A tryptophan on a helix of the target, a DUF6879 domain-containing protein, marked the binding site studied here. It shared the surface with several other aromatic side chains and a scattering of glutamates, and the starting design was a 93-residue minibinder that met them mainly with its strands and loops. All structures and binding outcomes described here were computed predictions, and none was measured.

Target sequence: MLVGEDFGRLFEEFERTAFRLETLDEYDIDEEREEIERFLSGGDMGPEWADNPWVRSMTDQGKQVSRVHVLRSPLTDYLRYELSAYPGNVTAGETIGIVDLSGQTVTGLPDHDFWIFDDRDVYRMHYTETGAFVGGELLPPQALAEYRGYRDQALSAAVPFVAYWERHR

Starting binder sequence: MERRIFRIPLADDEDFDEEGRELLREFLIYALAERDGDDLVIRVSLLPPATGHPRFFAVRAPYDGRDIERTVSRAVKRRLRDSYRENGTFSFQ

A model of the two together, with the target as the first chain:
């Protein structure tokens, strides 16, 4: 499985597209803990959250970055923190969709996160039970058709983040 | 002046010890710099690819109109070094 710099290279070396499915209610990232506490104490993000330099670098090169976040309302504190950063990602050019399972049944979605790079390379994301990252697993090429199906189902069920956020923030 | 985007390559930076460099290798570091009078306002993302949820900070640096890449790199590295020395990791308040 890929971690660290080797995994990070994928996020610069893709040629055209990167798609992410997110499925967890919380990710255990040590570097976020103080920032989450500050967010929950004050509620608003600072001006540095108004744009995303990595996303903007990718979209300025003509690449497409997109994600669908599968979640349930009411939003957890972590999800409120995470989604509060998404406006900056959208401003930088990322397409973000939300699938809220709290009022609908959606079949054909996996229970795990993945990336598809260039509509070709599928990486299954592995996390501990508490949401700490373990690694990205490159799947065999034969898995691509299945994961394209997951992506298509997620996109079909999703509403645009901006519309979702207007109703749930 | 137009804003500019910089990739900050820190993998072999001598300003960090080996433990600090290993931590930095887990992040993609991008900066957007815009001129504001005699300064640059620099917005930085540290992106852990595992979630795609970056950490953000901003720095302001004096800028004389020359060598913008060097100015941005030095300002960002100084802020990262100070955070690491203070906190043992990259945390921004």
């Amino acid at each position: 499985m890929l971690v660290g710099e080797d995994f990070g290279r994928l996020f610069e070396e893709f040629e055209r597209t990167a798609f992410r499915l997110e499925t967890l209610d919380e990710y255990d990232i040590d570097e976020e803990r103080e920032e989450i506490e500050r967010f929950l104490s004050g509620g608003d993000m600072g001006p540095e959250w108004a744009d995303n330099p990595w996303v903007r670098s990718m979209t300025d090169q003509g690449k497409q970055v997109s994600r669908v976040h599968v979640l349930r309302s009411p939003l957890t504190d972590y999800l409120r923190y995470e989604l509060s950063a998404y406006p900056g990602n959208v401003t930088a050019g990322e397409t973000i969709g939300i699938v809220d399972l709290s009022g609908q049944t959606v079949t054909g979605l996996p229970d795990h996160d993945f990336w598809i790079f260039d509509d070709r390379d599928v990486y299954r994301m592995h996390y501990t039970e508490t949401g700490a990252f373990v690694g990205g697993e490159l799947l065999p090429p034969q898995a691509l058709a299945e994961y394209r199906g997951y992506r298509d189902q997620a996109l079909s069920a999703a509403v645009p983040f901006v519309a979702y956020w207007e109703r749930h923030r | 002046m137009e804003r500019r985007i910089f990739r900050i390559p820190l993998a072999d930076d001598e300003d960090f010890d080996e433990e600090g460099r290993e931590l930095l290798r887990e992040f993609l570091i991008y900066a957007l710099a815009e001129r504001d009078g005699d300064d640059l306002v620099i917005r930085v993302s540290l992106l852990p690819p595992a979630t795609g949820h970056p950490r953000f900070f901003a720095v302001r640096a004096p800028y004389d109109g020359r060598d913008i890449e060097r100015t941005v790199s030095r300002a960002v590295k100084r802020r990262l070094r100070d955070s690491y020395r203070e906190n043992g990791t990259f945390s921004f308040q």

The first design carried R7->D in the binder's first strand, where the arginine had formed a salt bridge with target E12. The swap was predicted to be severely damaging, and the starting design was retained. The altered binder could not be placed on the target with confidence. Reversing the charge probably removed an attraction that helped position the strand, and may have added repulsion.

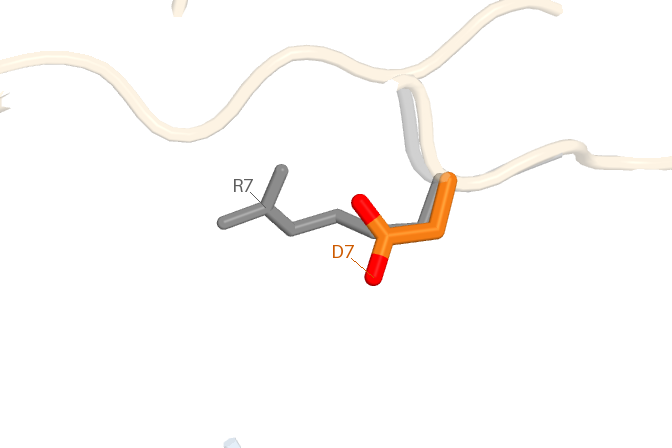
Binder swap R7->D, with the old binder overlaid on the new pose, the old side chain in gray and the new in orange; target residues, blue in the close-ups, were too distant to be drawn here. Dashes in these pictures mark polar contacts in a single prediction; the text goes by what most predictions agree on, which may be fewer bonds.

Three swaps came together in F27->Y, L47->F and Q93->R. Binder F27 had rested against target E31, L47 in the third strand had leaned on target W54, and the terminal Q93 had hydrogen-bonded to target E34. This design far outperformed the start in silico, and all three swaps were carried forward. Binder F47 reached both F11 and W54 of the target, while binder L28 gave up its contact with F11. The new Y27 only grazed target E31, and R93 lay near the like charge of target R38. A ring bridging two aromatic residues seemed the likeliest benefit, although the combined change could not establish that.

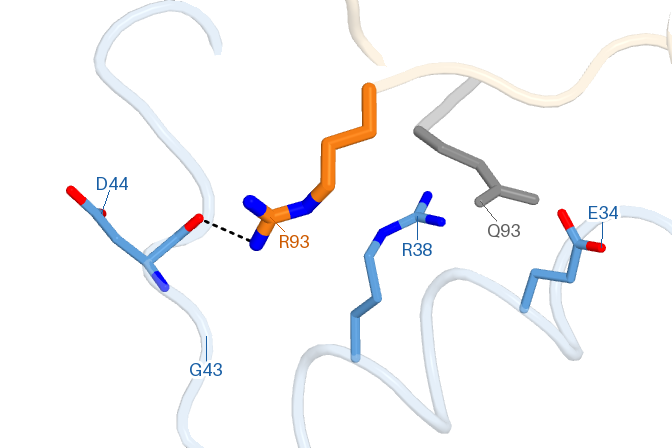
Binder swap Q93->R beside target E34, R38, G43 and D44.

A50->D altered a binder loop residue that had touched target F133 and made a hydrogen bond from its backbone to target Y127. It was expected to hurt greatly and was dropped. The aspartate kept both contacts, though binder H53 lost a hydrogen bond to target Y78. The contacts explained little, but a larger, charged side chain may have fitted poorly in these mostly nonpolar surroundings.

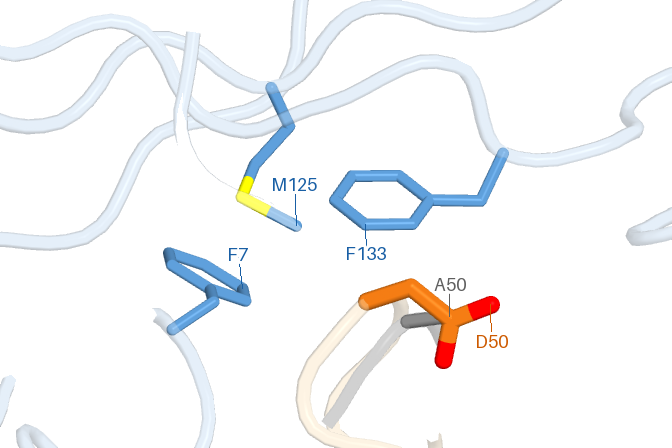
Binder swap A50->D among target F7, M125 and F133.

In the binder's second strand, Y30->L replaced a tyrosine that had hydrogen-bonded to target E12 and lain against E12, P53, W54 and S57. The design underperformed the best design so far by a wide margin in silico and was set aside. No reliable binding arrangement emerged. Leucine has neither the broad ring nor the hydroxyl, and that combination had probably let one residue engage two target helices.

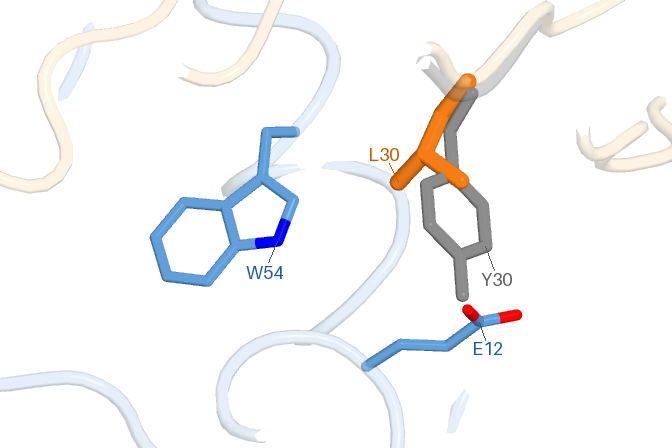
Binder swap Y30->L with target E12 and W54, the old binder overlaid on the new pose.

R7->S put a small, neutral side chain in place of the binder arginine paired with target E12. The prediction was strongly damaging, so arginine stayed. Serine scarcely reached E12, and the salt bridge between binder R55 and target E35 also disappeared. Since serine carries no charge, repulsion could not account for both results at this position. Loss of the long, positive side chain was the more plausible common cause.

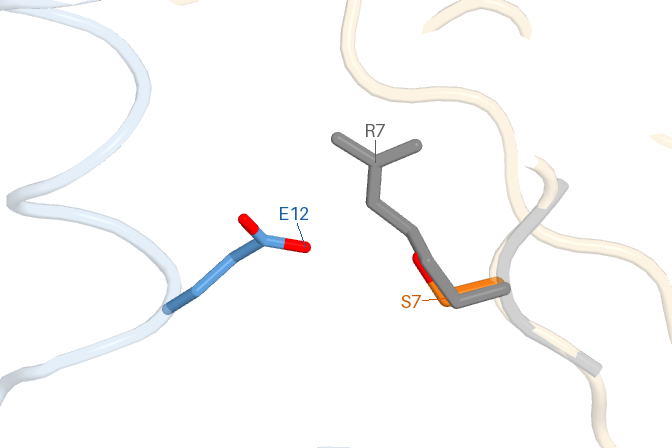
Binder swap R7->S opposite target E12.

P48->N changed a proline in the binder's third strand that had made no consistent contact with the target. The swap was predicted to be advantageous and became part of the best design so far. The asparagine merely brushed target I29, and binder E26 came near the like charge of target E31, so the contacts offered no clear explanation. Freeing the backbone from the proline ring may have let the adjoining loop settle more comfortably.

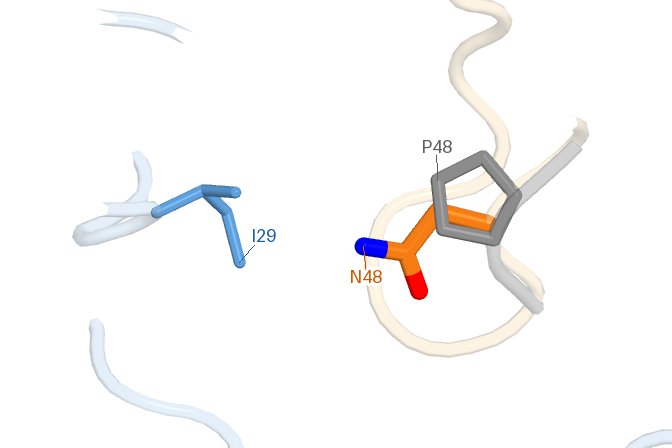
Binder swap P48->N near target I29.

The next design combined Y30->R, A31->Y and R55->Y. Binder Y30 had spanned target E12, P53, W54 and S57, its neighbor A31 had lightly touched target P53, and binder R55 had lain along target E31, hydrogen-bonding to its backbone. Together the swaps were expected to hurt badly, and none was kept. The binder's position became too uncertain for contacts to be assigned. Losing Y30 was a reasonable suspect, given the leucine result, but either of the other swaps could have contributed.

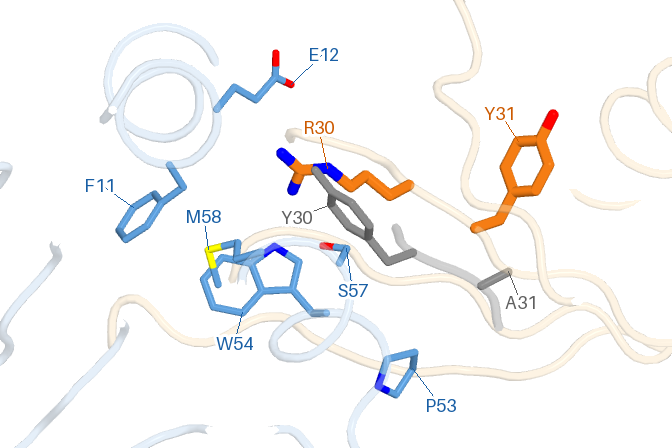
Binder swaps Y30->R and A31->Y with target F11, E12, P53, W54, S57 and M58.

F47->I exchanged the binder ring that touched target F11 and W54 for a branched aliphatic side chain. In silico it underperformed heavily, and phenylalanine was retained. Isoleucine held on to W54 but missed F11. Binder L28 recovered its contact with F11 and binder Y27 gained a hydrogen bond to target E31, yet these did not compensate. Hydrophobicity alone therefore seemed insufficient at position 47, where the reach and flat face of a ring probably mattered.

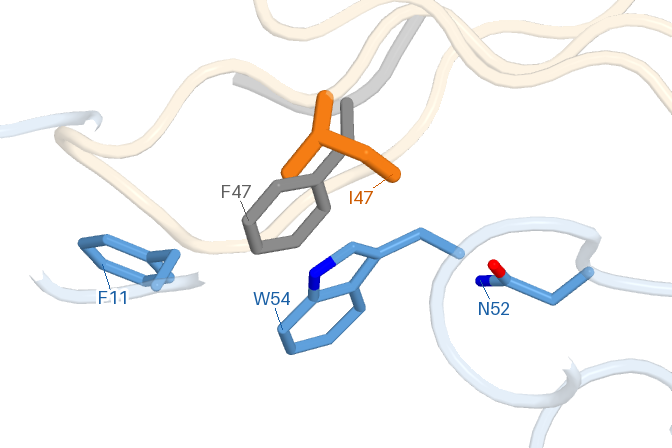
Binder swap F47->I beside target F11, N52 and W54.

In the binder's fourth strand, H53->R replaced a histidine that had hydrogen-bonded to target E22, Y78 and E82 and touched target Y27. This swap was predicted to be damaging, though less so than the earlier losses, and was not adopted. Arginine formed salt bridges with target E22, E32 and E82, kept the bond to Y78 and contacted Y86. Elsewhere, binder R3 lost its packing against target R56, as did binder P49 against target G8. The new charge pairs may not have repaid the cost of desolvating and accommodating a longer, more flexible side chain.

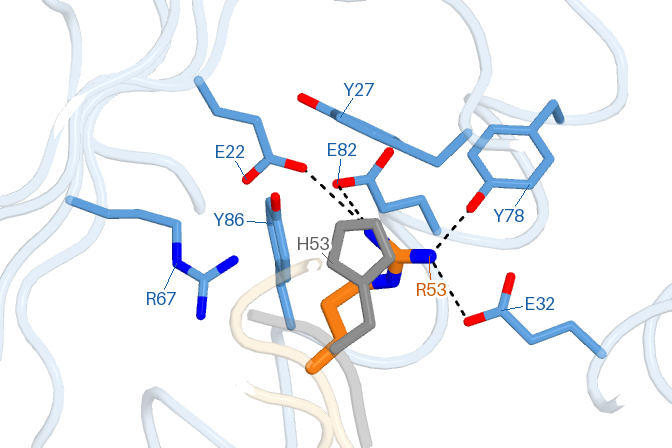
Binder swap H53->R surrounded by target E22, Y27, E32, R67, Y78, E82 and Y86.

A50->W placed an indole on the binder loop where alanine had met target F133 and Y127. The design greatly underperformed in silico, leaving the best design so far unchanged. Tryptophan touched target F7 and F133, and its backbone hydrogen-bonded to target R20 and Y127, so the contacts gave no sign of the loss. With both aspartate and tryptophan disfavored, the simplest inference was that this loop fitted best with a small side chain.

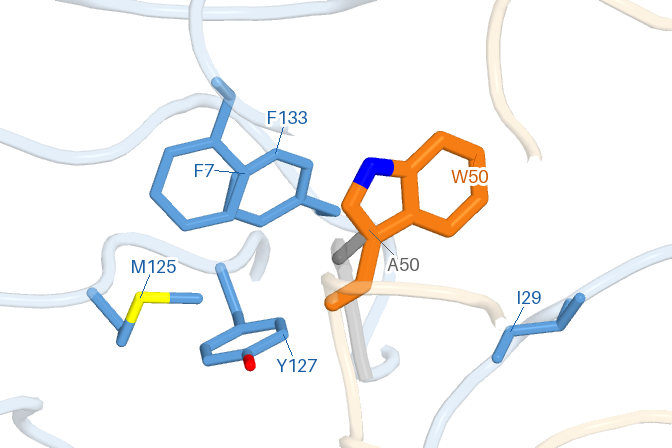
Binder swap A50->W among target F7, I29, M125, Y127 and F133.

L28->Y, L32->I and R43->W were made together in the binder's second and third strands. L28 had contacted target G8 and E12, L32 target P53, and R43 target E48. The set was predicted to be highly damaging and was discarded. It yielded no dependable model of the complex. Two bulkier aromatic residues could have crowded the interface, but no single swap could be blamed.

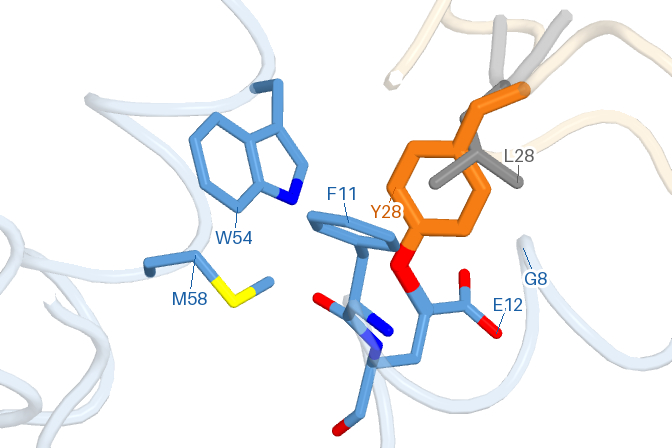
Binder swap L28->Y near target G8, F11, E12, W54 and M58.

Another design joined I5->L, F47->L and A58->T. Binder I5 had rested on target R56 and S57, F47 on target F11 and W54, and A58 on target E48. These swaps were expected to hurt substantially and went no further. L5 touched target P53 and S57, and T58 hydrogen-bonded to target E48, but L47 reached only W54 and binder Y30 no longer packed against target E12. The missing contact between position 47 and target F11 echoed the isoleucine result, making it a likely, though unproven, contributor.

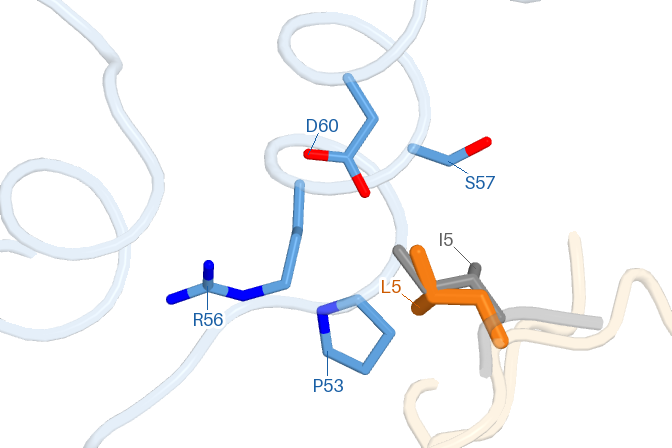
Binder swap I5->L beside target P53, R56, S57 and D60.

P54->S replaced a proline in the binder's fourth strand that had only skimmed target N52, A85 and N89. The result outperformed the best design so far in silico and took its place. Serine hydrogen-bonded to target N52, and binder S45 gained a hydrogen bond to the backbone of target W54. A small polar residue apparently made use of a partner that proline, with no hydrogen to donate, had left unengaged.

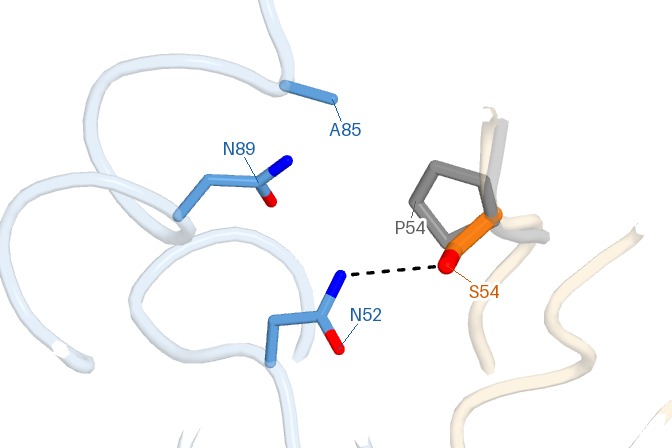
Binder swap P54->S with target N52, A85 and N89.

I5->L was then made alone, at the binder isoleucine lying against target R56 and S57. It was predicted to be tolerated, with essentially no change, and isoleucine was kept. Leucine preserved both contacts and added target P53, while binder R3 lost its packing against target R56 and binder F92 its backbone hydrogen bond to target R38. Either isomer seemed adequate, which pointed toward F47->L or A58->T as the source of the earlier triple swap's loss.

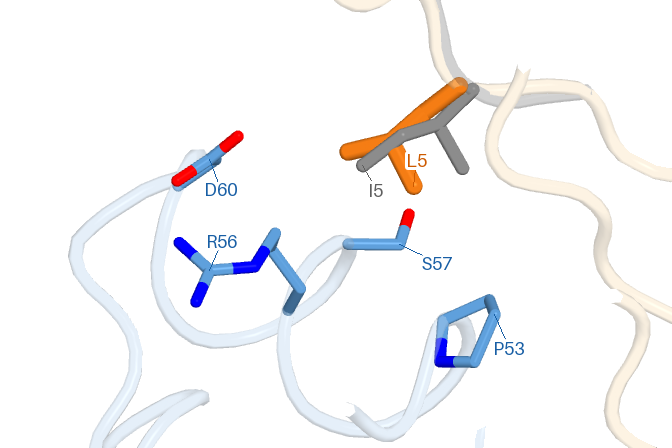
The single binder swap I5->L with target P53, R56, S57 and D60.

R3->Y, F56->H and F90->V followed as a group. Binder R3 had sat against the similarly charged target R56, F56 had contacted target E48, W49, N52 and A85, and F90 had just reached target E31. The combination was expected neither to help nor to hurt appreciably, and was not carried forward. Y3 lay against target R56 and hydrogen-bonded to target D60. H56 bonded to the backbone of target E48 but lost A85, V90 remained marginal, and binder A58 lost contact with E48. Gains and losses may have canceled, or each swap may have mattered little.

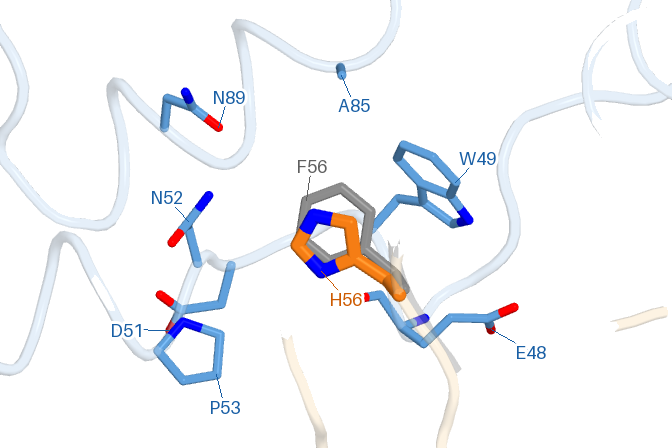
Binder swap F56->H among target E48, W49, D51, N52, P53, A85 and N89.

S45->Y, N48->F and R55->Y introduced three aromatic rings. Binder S45 had touched target P53 and bonded to the backbone of W54, N48 had brushed target I29, and R55 had contacted target E31 and E32 while forming a salt bridge with E35. This design underperformed sharply in silico and was rejected. Y45 bonded to the backbone of target E48 and touched D51 and P53, F48 met target I29 and E31, and Y55 lay against target E31 and E35 without the charge pairing. Binder Y30 also lost its packing against target E12 and S57. The rings may have disturbed the fit while suiting an acidic surface poorly, though their separate effects were unresolved.

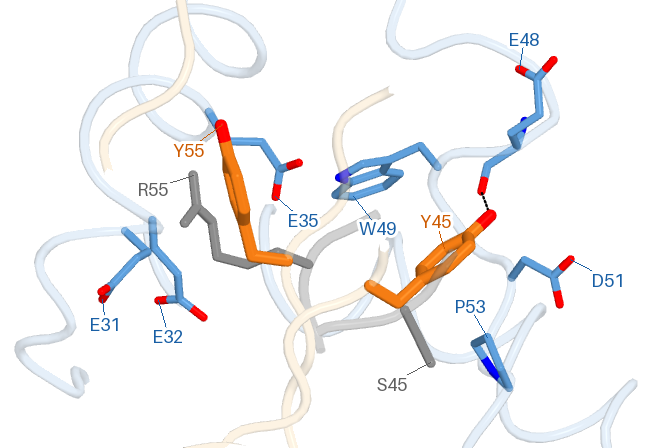
Binder swaps R55->Y and S45->Y with target E31, E32, E35, E48, W49, D51 and P53.

The best design overall carried F27->Y, L47->F, P48->N, P54->S and Q93->R. It far outperformed the starting design in silico, and its interface was predicted with confidence.

Final binder sequence: MERRIFRIPLADDEDFDEEGRELLREYLIYALAERDGDDLVIRVSLFNPATGHSRFFAVRAPYDGRDIERTVSRAVKRRLRDSYRENGTFSFR

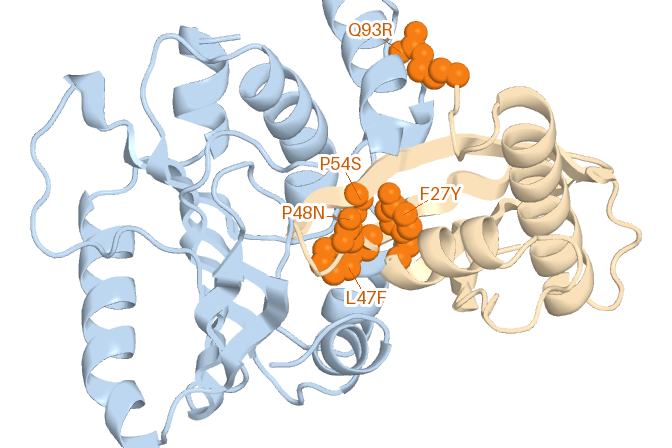
The whole final complex, with the target in pale blue, the binder in pale orange and the side chains that differ from the start as orange spheres.

The predictions favored a binder with phenylalanine at position 47 to span target F11 and W54, tyrosine at 30 to link target E12 with the helix bearing W54, and arginine at 7 to pair with E12. They preferred a small alanine at binder position 50 beside target F133, and histidine over arginine at 53 against target E22 and E82. Asparagine at 48 and serine at 54 were both favored over proline, the serine supplying a hydrogen bond to target N52, while position 5 accepted isoleucine or leucine. Arginine at 55 appeared to suit the target's acidic patch of E31, E32 and E35, although it was never swapped alone. The changes to avoid, by these predictions, were removing the positive charge at 7, trading the rings at 30 or 47 for aliphatic side chains, enlarging residue 50, and adding several bulky rings to the strands at once.